Minibinder variants against a Clostridium alpha/beta hydrolase

The target is an alpha/beta hydrolase from Clostridium.

Target sequence: MRLEDIKLWEKNVPDADLISTIGDLNNEGLPTLTPYLLKGEKPRPAIIVCPGGSFQFRASIEGEPIAKWLNKIGINAFVLNYRVAPFTPFTSTKDAVRAVRYIRYHALEFNIDPERIGMIGFSAGGYLTAFVGTRFDNGIIEPDSRNAQIMSMFLGEPDFNDPIDQTSCKLNAIILCYAETSPFSMEKLPPDS

Starting binder: MYRIASVTARLSADGKTRSYPVRFPRDADDDDVERFLEYWLKLWIENNITLHLVVRFDDDDDD

Folding the sequences together gives this model.
Amino acid sequence: MRLEDIKLWEKNVPDADLISTIGDLNNEGLPTLTPYLLKGEKPRPAIIVCPGGSFQFRASIEGEPIAKWLNKIGINAFVLNYRVAPFTPFTSTKDAVRAVRYIRYHALEFNIDPERIGMIGFSAGGYLTAFVGTRFDNGIIEPDSRNAQIMSMFLGEPDFNDPIDQTSCKLNAIILCYAETSPFSMEKLPPDS
Amino acid sequence: MYRIASVTARLSADGKTRSYPVRFPRDADDDDVERFLEYWLKLWIENNITLHLVVRFDDDDDD
């Protein structure tokens, strides 16, 4: 069942003050989630849907139709309305990370299994999915590498006054469909343990 | 043009990572990809696993 859109931040939206959005209808009121929740007593898994669109738009055919398909197979779905141009993919990545944390923090309210939260992404949305799924879960960046320094641009420090920012952004499934590989190419799945 | 997929799964019980390459026929359609994804997602629903599914196109189909 599709529900009302959810703002990922009620206030102090990251990066919102850095870019003029006058006349920018693509990002008005964003970022948000559009929930497609299952009915029933038992908690079920959830998957966040990240549409493609080259970080310029969000392709509608890769949003709601995917969420409804997930509902048919027994998975709660959320379409992520992540910010796009003139915001950079760094901002889009923050939105994706927040979405995972938001859903996990509110899992009881949504009747979702907090240990089974995944993400499916198409093209540019695949880039977000791969990046979040392989890079951001532990919230700890190893300080001694250039890769760790670059990755810290995508991981903000948790706001200790915001319990959502203190919630894990670990993904328990990633589904990459035609994922975009530049500039942060995701050539491999996570290494074997 | 081909659609290439892979499955990587890690069972929580043993922590072991397993990878399964999958190659779709040239004439595979979106329904074939949907059934592939649906099979593995249903296993994810029923089992305590971490799941990575990747679907790509082959760029070169000059055969």

All structures and effects on binding described here are computed, not measured, and may be mistaken.

The first variant is N48P, at a binder loop position with no stable target contact. The modelled interface improves greatly, and this variant becomes the template for further mutations. P48 only grazes target R116, but the binder shifts on the target. Proline may stiffen the loop between the binder's helix and third strand, helping both to sit well.

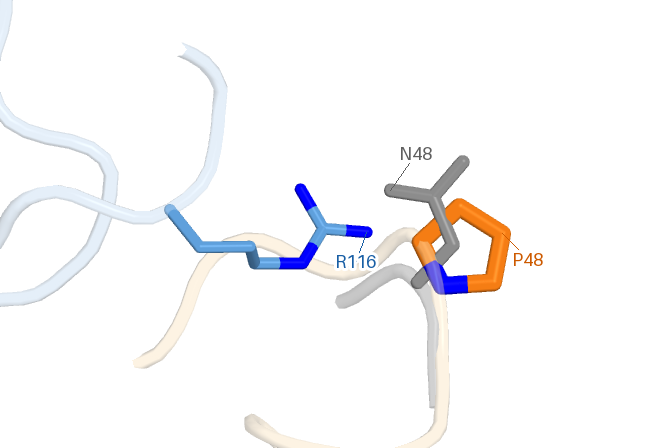
N48P near target R116, with the old side chain in gray, the new one in orange and target residues in blue. Dashes in these pictures mark polar contacts in a single prediction; only those that persist from model to model count as bonds in the text.

E46D+F57Q changes a helix residue without steady target contact and a third-strand phenylalanine that rests on target Y178. The pair is predicted to be neutral, and the template stays. Q57 still lies against Y178, suggesting that this contact does not need an aromatic ring.

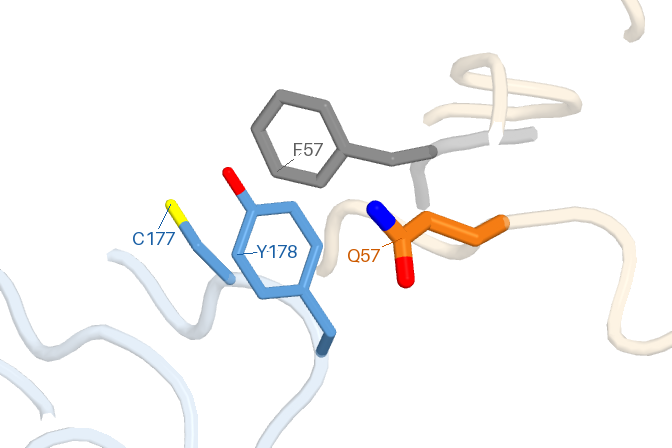
F57Q beside target C177 and Y178.

L53I+R56Y alters the third strand, where L53 forms backbone hydrogen bonds with target I174 and L176 and packs against target I175, while R56 brushes target Y178. The variant ranks lower and is dropped. I53 keeps the leucine's partners and Y56 leans on Y178. Elsewhere, binder L41 gains target I75 and binder T50 gains target N172, but binder K42 loses target I73. A beta-branched residue may fit position 53 less well, although neither mutation is isolated.

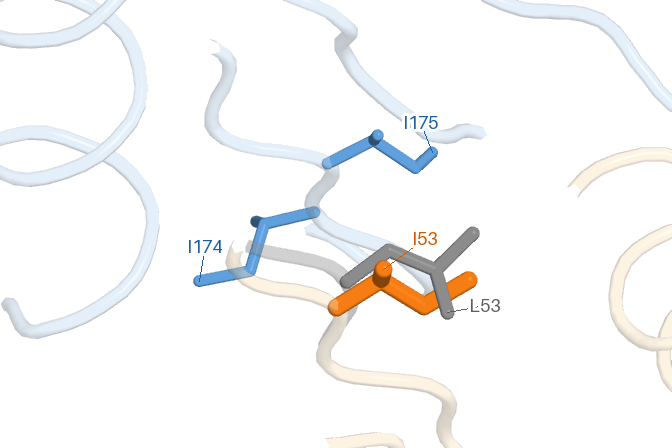
L53I with target I174 and I175.

H52N+L53F replaces the same leucine and the neighboring histidine, which lies against target I174. The modelled interface deteriorates sharply. Both new residues keep the old partners, but the binder moves and its K42 again loses target I73, despite gains elsewhere. The larger ring may be hard to accommodate beside target I175, though H52N could also contribute.

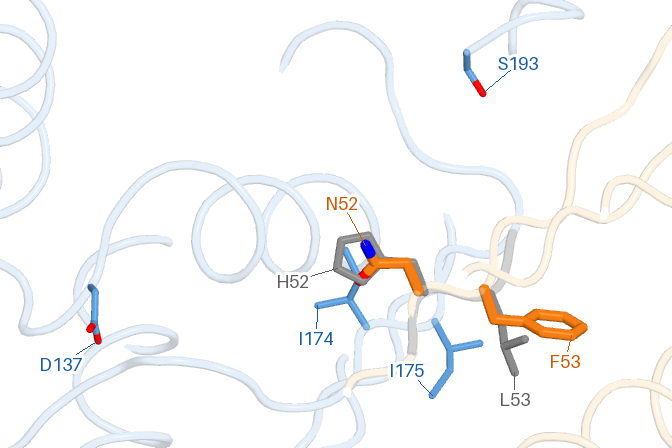
H52N+L53F among target D137, I174, I175 and S193.

E34A removes a helix glutamate that hydrogen-bonds to and packs against target W69. The predicted effect is negative. A34 has no lasting target contact, and a new one between binder F57 and target A179 apparently does not make up for the loss.

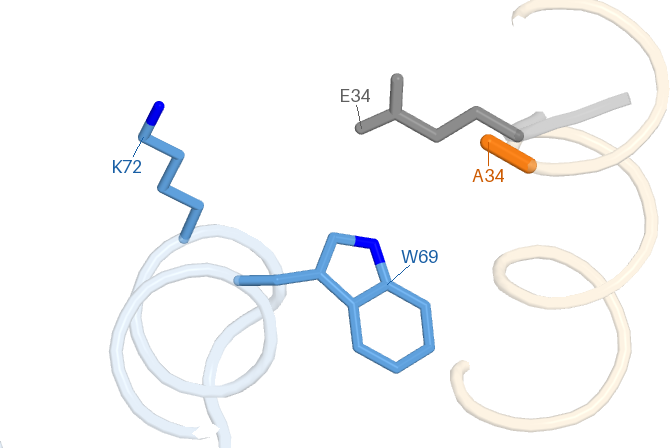
E34A near target W69 and K72.

E38Q+L53P combines another mutation of the strand leucine with one at helix residue E38, which hydrogen-bonds to target W69 and lies against both W69 and I73. The result is a far poorer predicted binder. It cannot be placed reliably on the target. Proline lacks the backbone NH needed for strand pairing, making it the likelier cause, but the effect of E38Q is not separated.

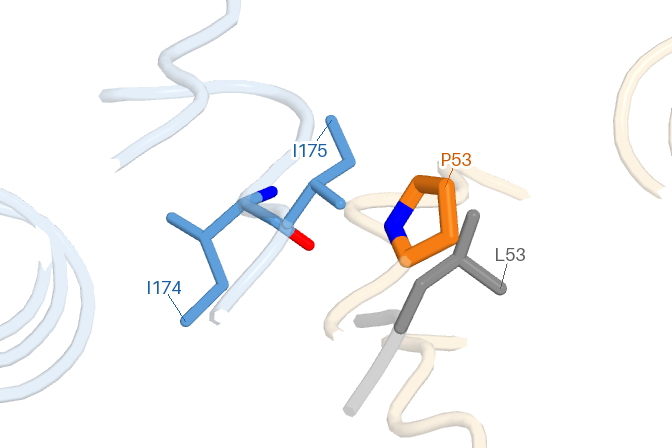
L53P overlaid on the template's pose, with target I174 and I175.

In R23F+L41R, second-strand R23 has no steady target contact, whereas helix residue L41 sits against target W69, I73 and I175. The pair is predicted to be strongly deleterious. No dependable binding mode emerges, plausibly because R41 would bring a charge into a hydrophobic patch. A contribution from R23F cannot be excluded.

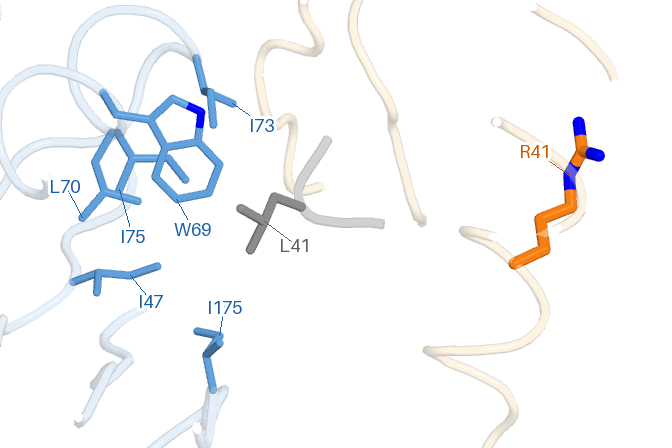
L41R overlaid on the template's pose, among target I47, W69, L70, I73, I75 and I175.

E38D shortens the glutamate that spans target W69 and I73 by one methylene. This variant ranks much lower. D38 loses the hydrogen bond and only skims both residues, and binder K42 comes off target I73. Since the charge is unchanged, reach and nonpolar packing seem to be what matters here.

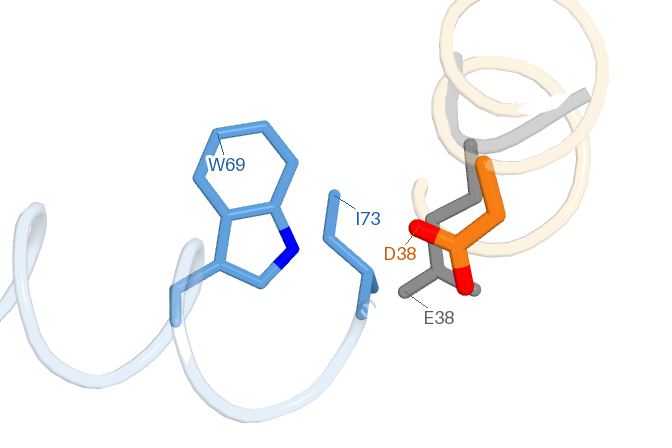
E38D with target W69 and I73.

E38R+W40F+P48D+V55I changes that glutamate again, along with helix residue W40, which has no stable target contact, and the proline near target R116. V55 pairs through its backbone with target L176 and Y178 and rests on target C177. The predicted effect is strongly negative. R38 keeps target I73 but loses W69, and I55 loses the bond to target Y178. F40 stays out of contact, and D48 still grazes target R116. The lost interactions or a more flexible loop could each be responsible.

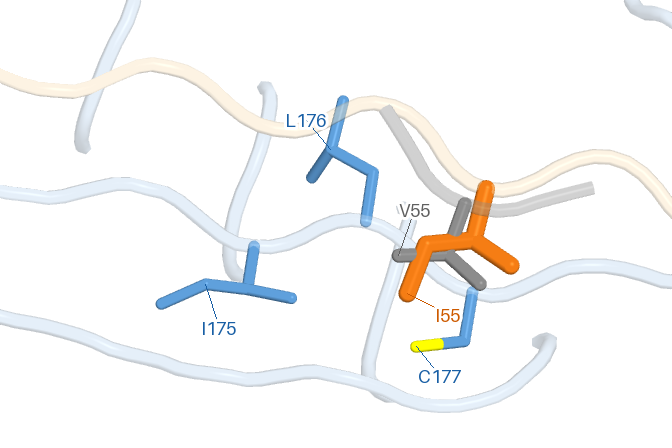
V55I alongside target I175, L176 and C177.

R10E+R23G+E34D+E38V replaces two strand arginines without steady target contacts and both glutamates that bond to target W69. The modelled interface deteriorates. V38 still packs against target W69 and I73 but cannot form the hydrogen bond, and D34 disengages. Binder L37 and K42 also lose their contacts with this target helix. A looser hold on the helix is a likely reason, though glycine could also destabilize the binder's second strand.

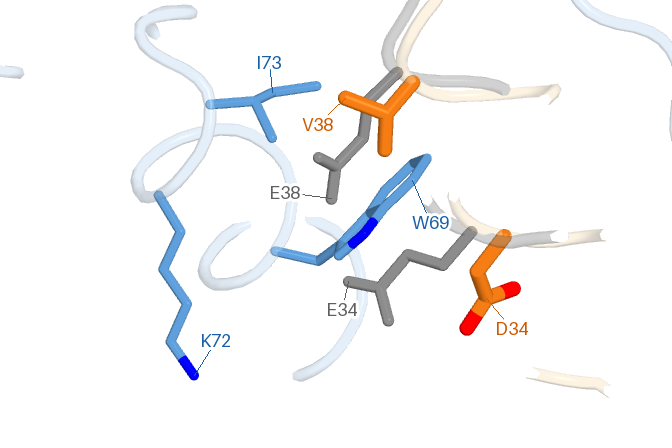
E34D+E38V near target W69, K72 and I73.

E34L puts a hydrophobic residue in place of one glutamate bonded to target W69. It gives a poorer predicted binder. L34 retains the packing without the hydrogen bond, and binder F57 picks up target A179. Together with E34A, this suggests that the polar interaction is useful in this template.

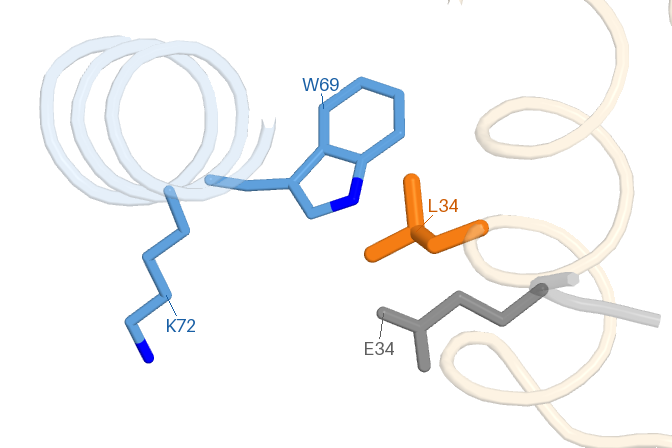
E34L beside target W69 and K72.

S6T adds a methyl group to a first-strand serine that has no persistent target contact. The mutation is predicted to be deleterious, so the template still carries only N48P. T6 also stays out of contact, and the interface offers no explanation.

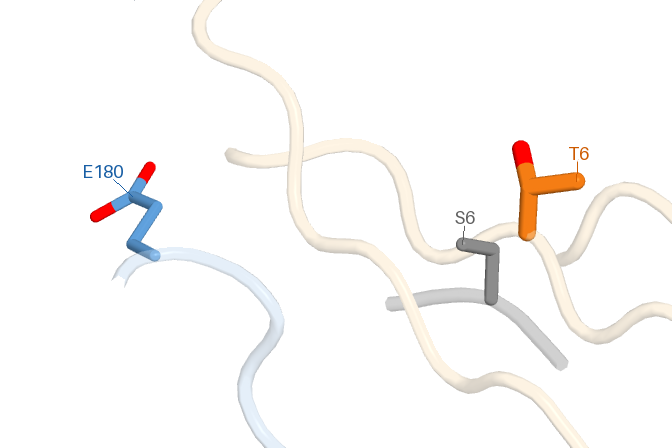
S6T shown with target E180.

A13R+E34A+W40F+F57Q changes first-strand A13 and helix residue W40, neither in steady contact, along with E34 on target W69 and F57 on target Y178. The variant ranks higher and becomes the template. R13 and F40 make no stable contacts, A34 brushes W69, and Q57 stays on Y178. The binder shifts, bringing its I4 onto target Y178 and its L41 onto target I75. This packing may offset the cost that E34A has alone, but no single mutation can be credited.

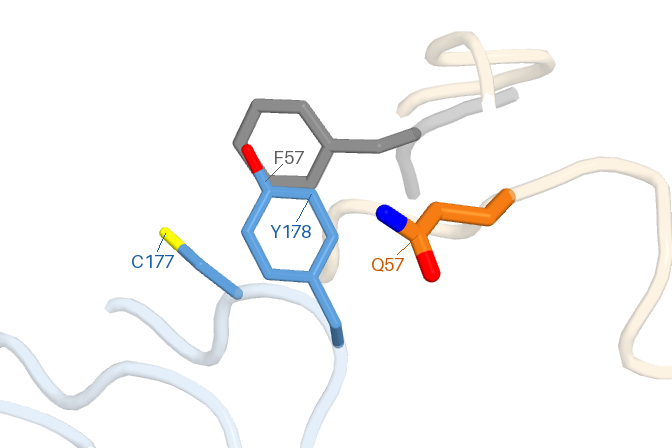
F57Q with target C177 and Y178.

R10K+L53Q pairs a swap at a noncontacting first-strand position with a mutation of the leucine on target I175. The modelled interface deteriorates severely, and the template is kept. The binder's placement becomes uncertain. Glutamine can still pair through its backbone, so its polar side chain probably suits this hydrophobic site poorly, although R10K is not tested alone.

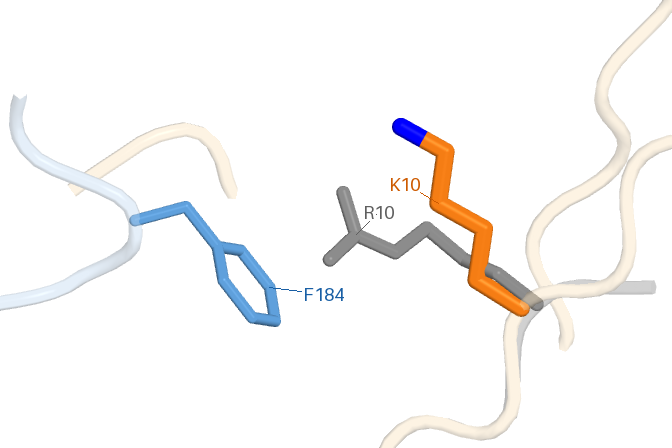
R10K overlaid on the template's pose, with target F184.

In S6V+A34Q+V54I+Q57Y, S6 has no steady partner, A34 and V54 lightly touch target W69 and L176 respectively, and Q57 lies on target Y178. The ranking is essentially unchanged, and the mutations are not retained. Q34 packs against W69, I54 skims target I140 and L176, and V6 remains out of contact. Y57 only grazes Y178, which binder I4 loses altogether. Gains and losses may cancel.

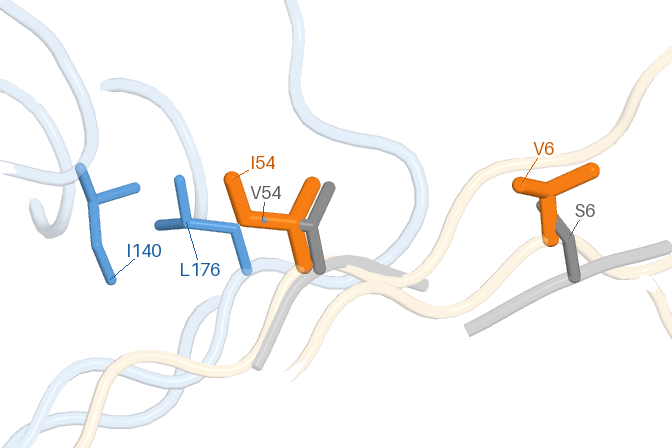
S6V+V54I with target I140 and L176.

F36V+H52R changes a helix phenylalanine without stable target contact and the strand histidine on target I174. This is a better predicted binder, and it becomes the template. V36 makes no steady contact, R52 stays on I174, and binder L51 gains packing against target A173. Arginine's long aliphatic stem may suit I174, or the smaller V36 may let the binder settle differently; the two effects are not separated.

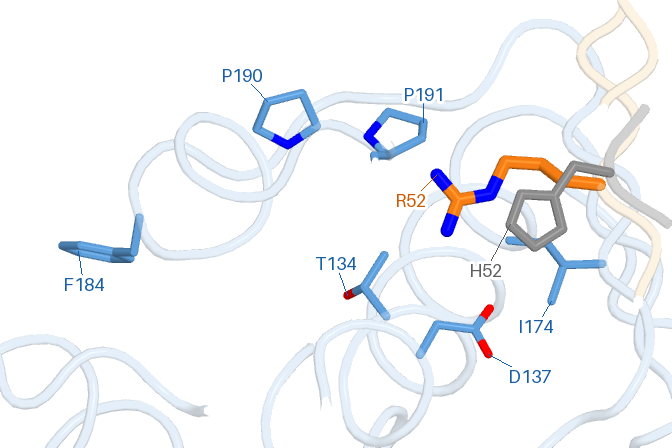
H52R among target T134, D137, I174, F184, P190 and P191.

I4Q+R10K+L37Y+L53V alters loop residue I4 on target Y178, noncontacting R10, helix residue L37 on target W69, and L53 on target I175. The variant ranks far lower and is discarded. Q4 loses Y178, K10 stays out of contact, and Y37 and V53 keep their predecessors' partners. Lost packing at position 4 and a shorter, beta-branched residue at 53 are both plausible causes.

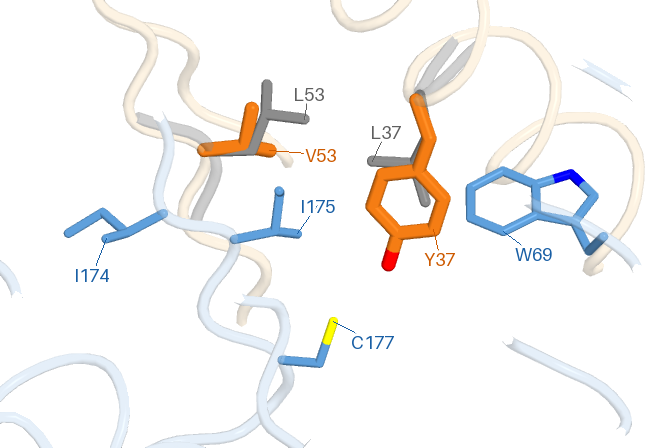
L37Y+L53V with target W69, I174, I175 and C177.

The best design carries A13R+E34A+F36V+W40F+N48P+H52R+F57Q. It ranks far higher than the starting binder, and its interface is predicted with confidence.

Final binder: MYRIASVTARLSRDGKTRSYPVRFPRDADDDDVARVLEYFLKLWIENPITLRLVVRQDDDDDD

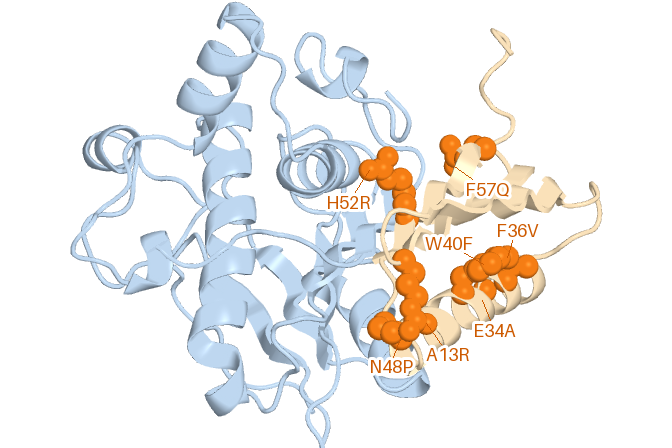
The final complex, with the target in pale blue, the binder in pale orange and side chains that differ from the start as orange spheres.

The predictions favor a binder that pairs a strand with the target's backbone and covers the neighboring hydrophobic patch with a helix. Binder L51, L53 and V55 form backbone bonds along target N172, I174, L176 and Y178. Leucine appears preferred at 53: every replacement ranks lower, though always in company with other mutations. Beside the strand pairing, binder R52 covers target I174, and binder I4 and Q57 meet target Y178, with position 57 seemingly tolerant of polar or aromatic residues.

On the helix, the models favor hydrophobic L37 and L41 against target W69, with L41 also reaching target I73, I75 and I175. Binder position 38 suits glutamate, which is long enough to pack and to hydrogen-bond with W69, whereas E34 is dispensable in combination with other mutations. Binder W44, against target P45, I47, I75 and nearby residues, and binder I45, on target I75, supply bulky nonpolar surface but are never varied. Proline at binder position 48 gives the clearest predicted gain from a single mutation. The predictions argue against shortening E38 to aspartate and, less directly, against a charge at 41 or a proline, polar, aromatic or beta-branched residue at 53.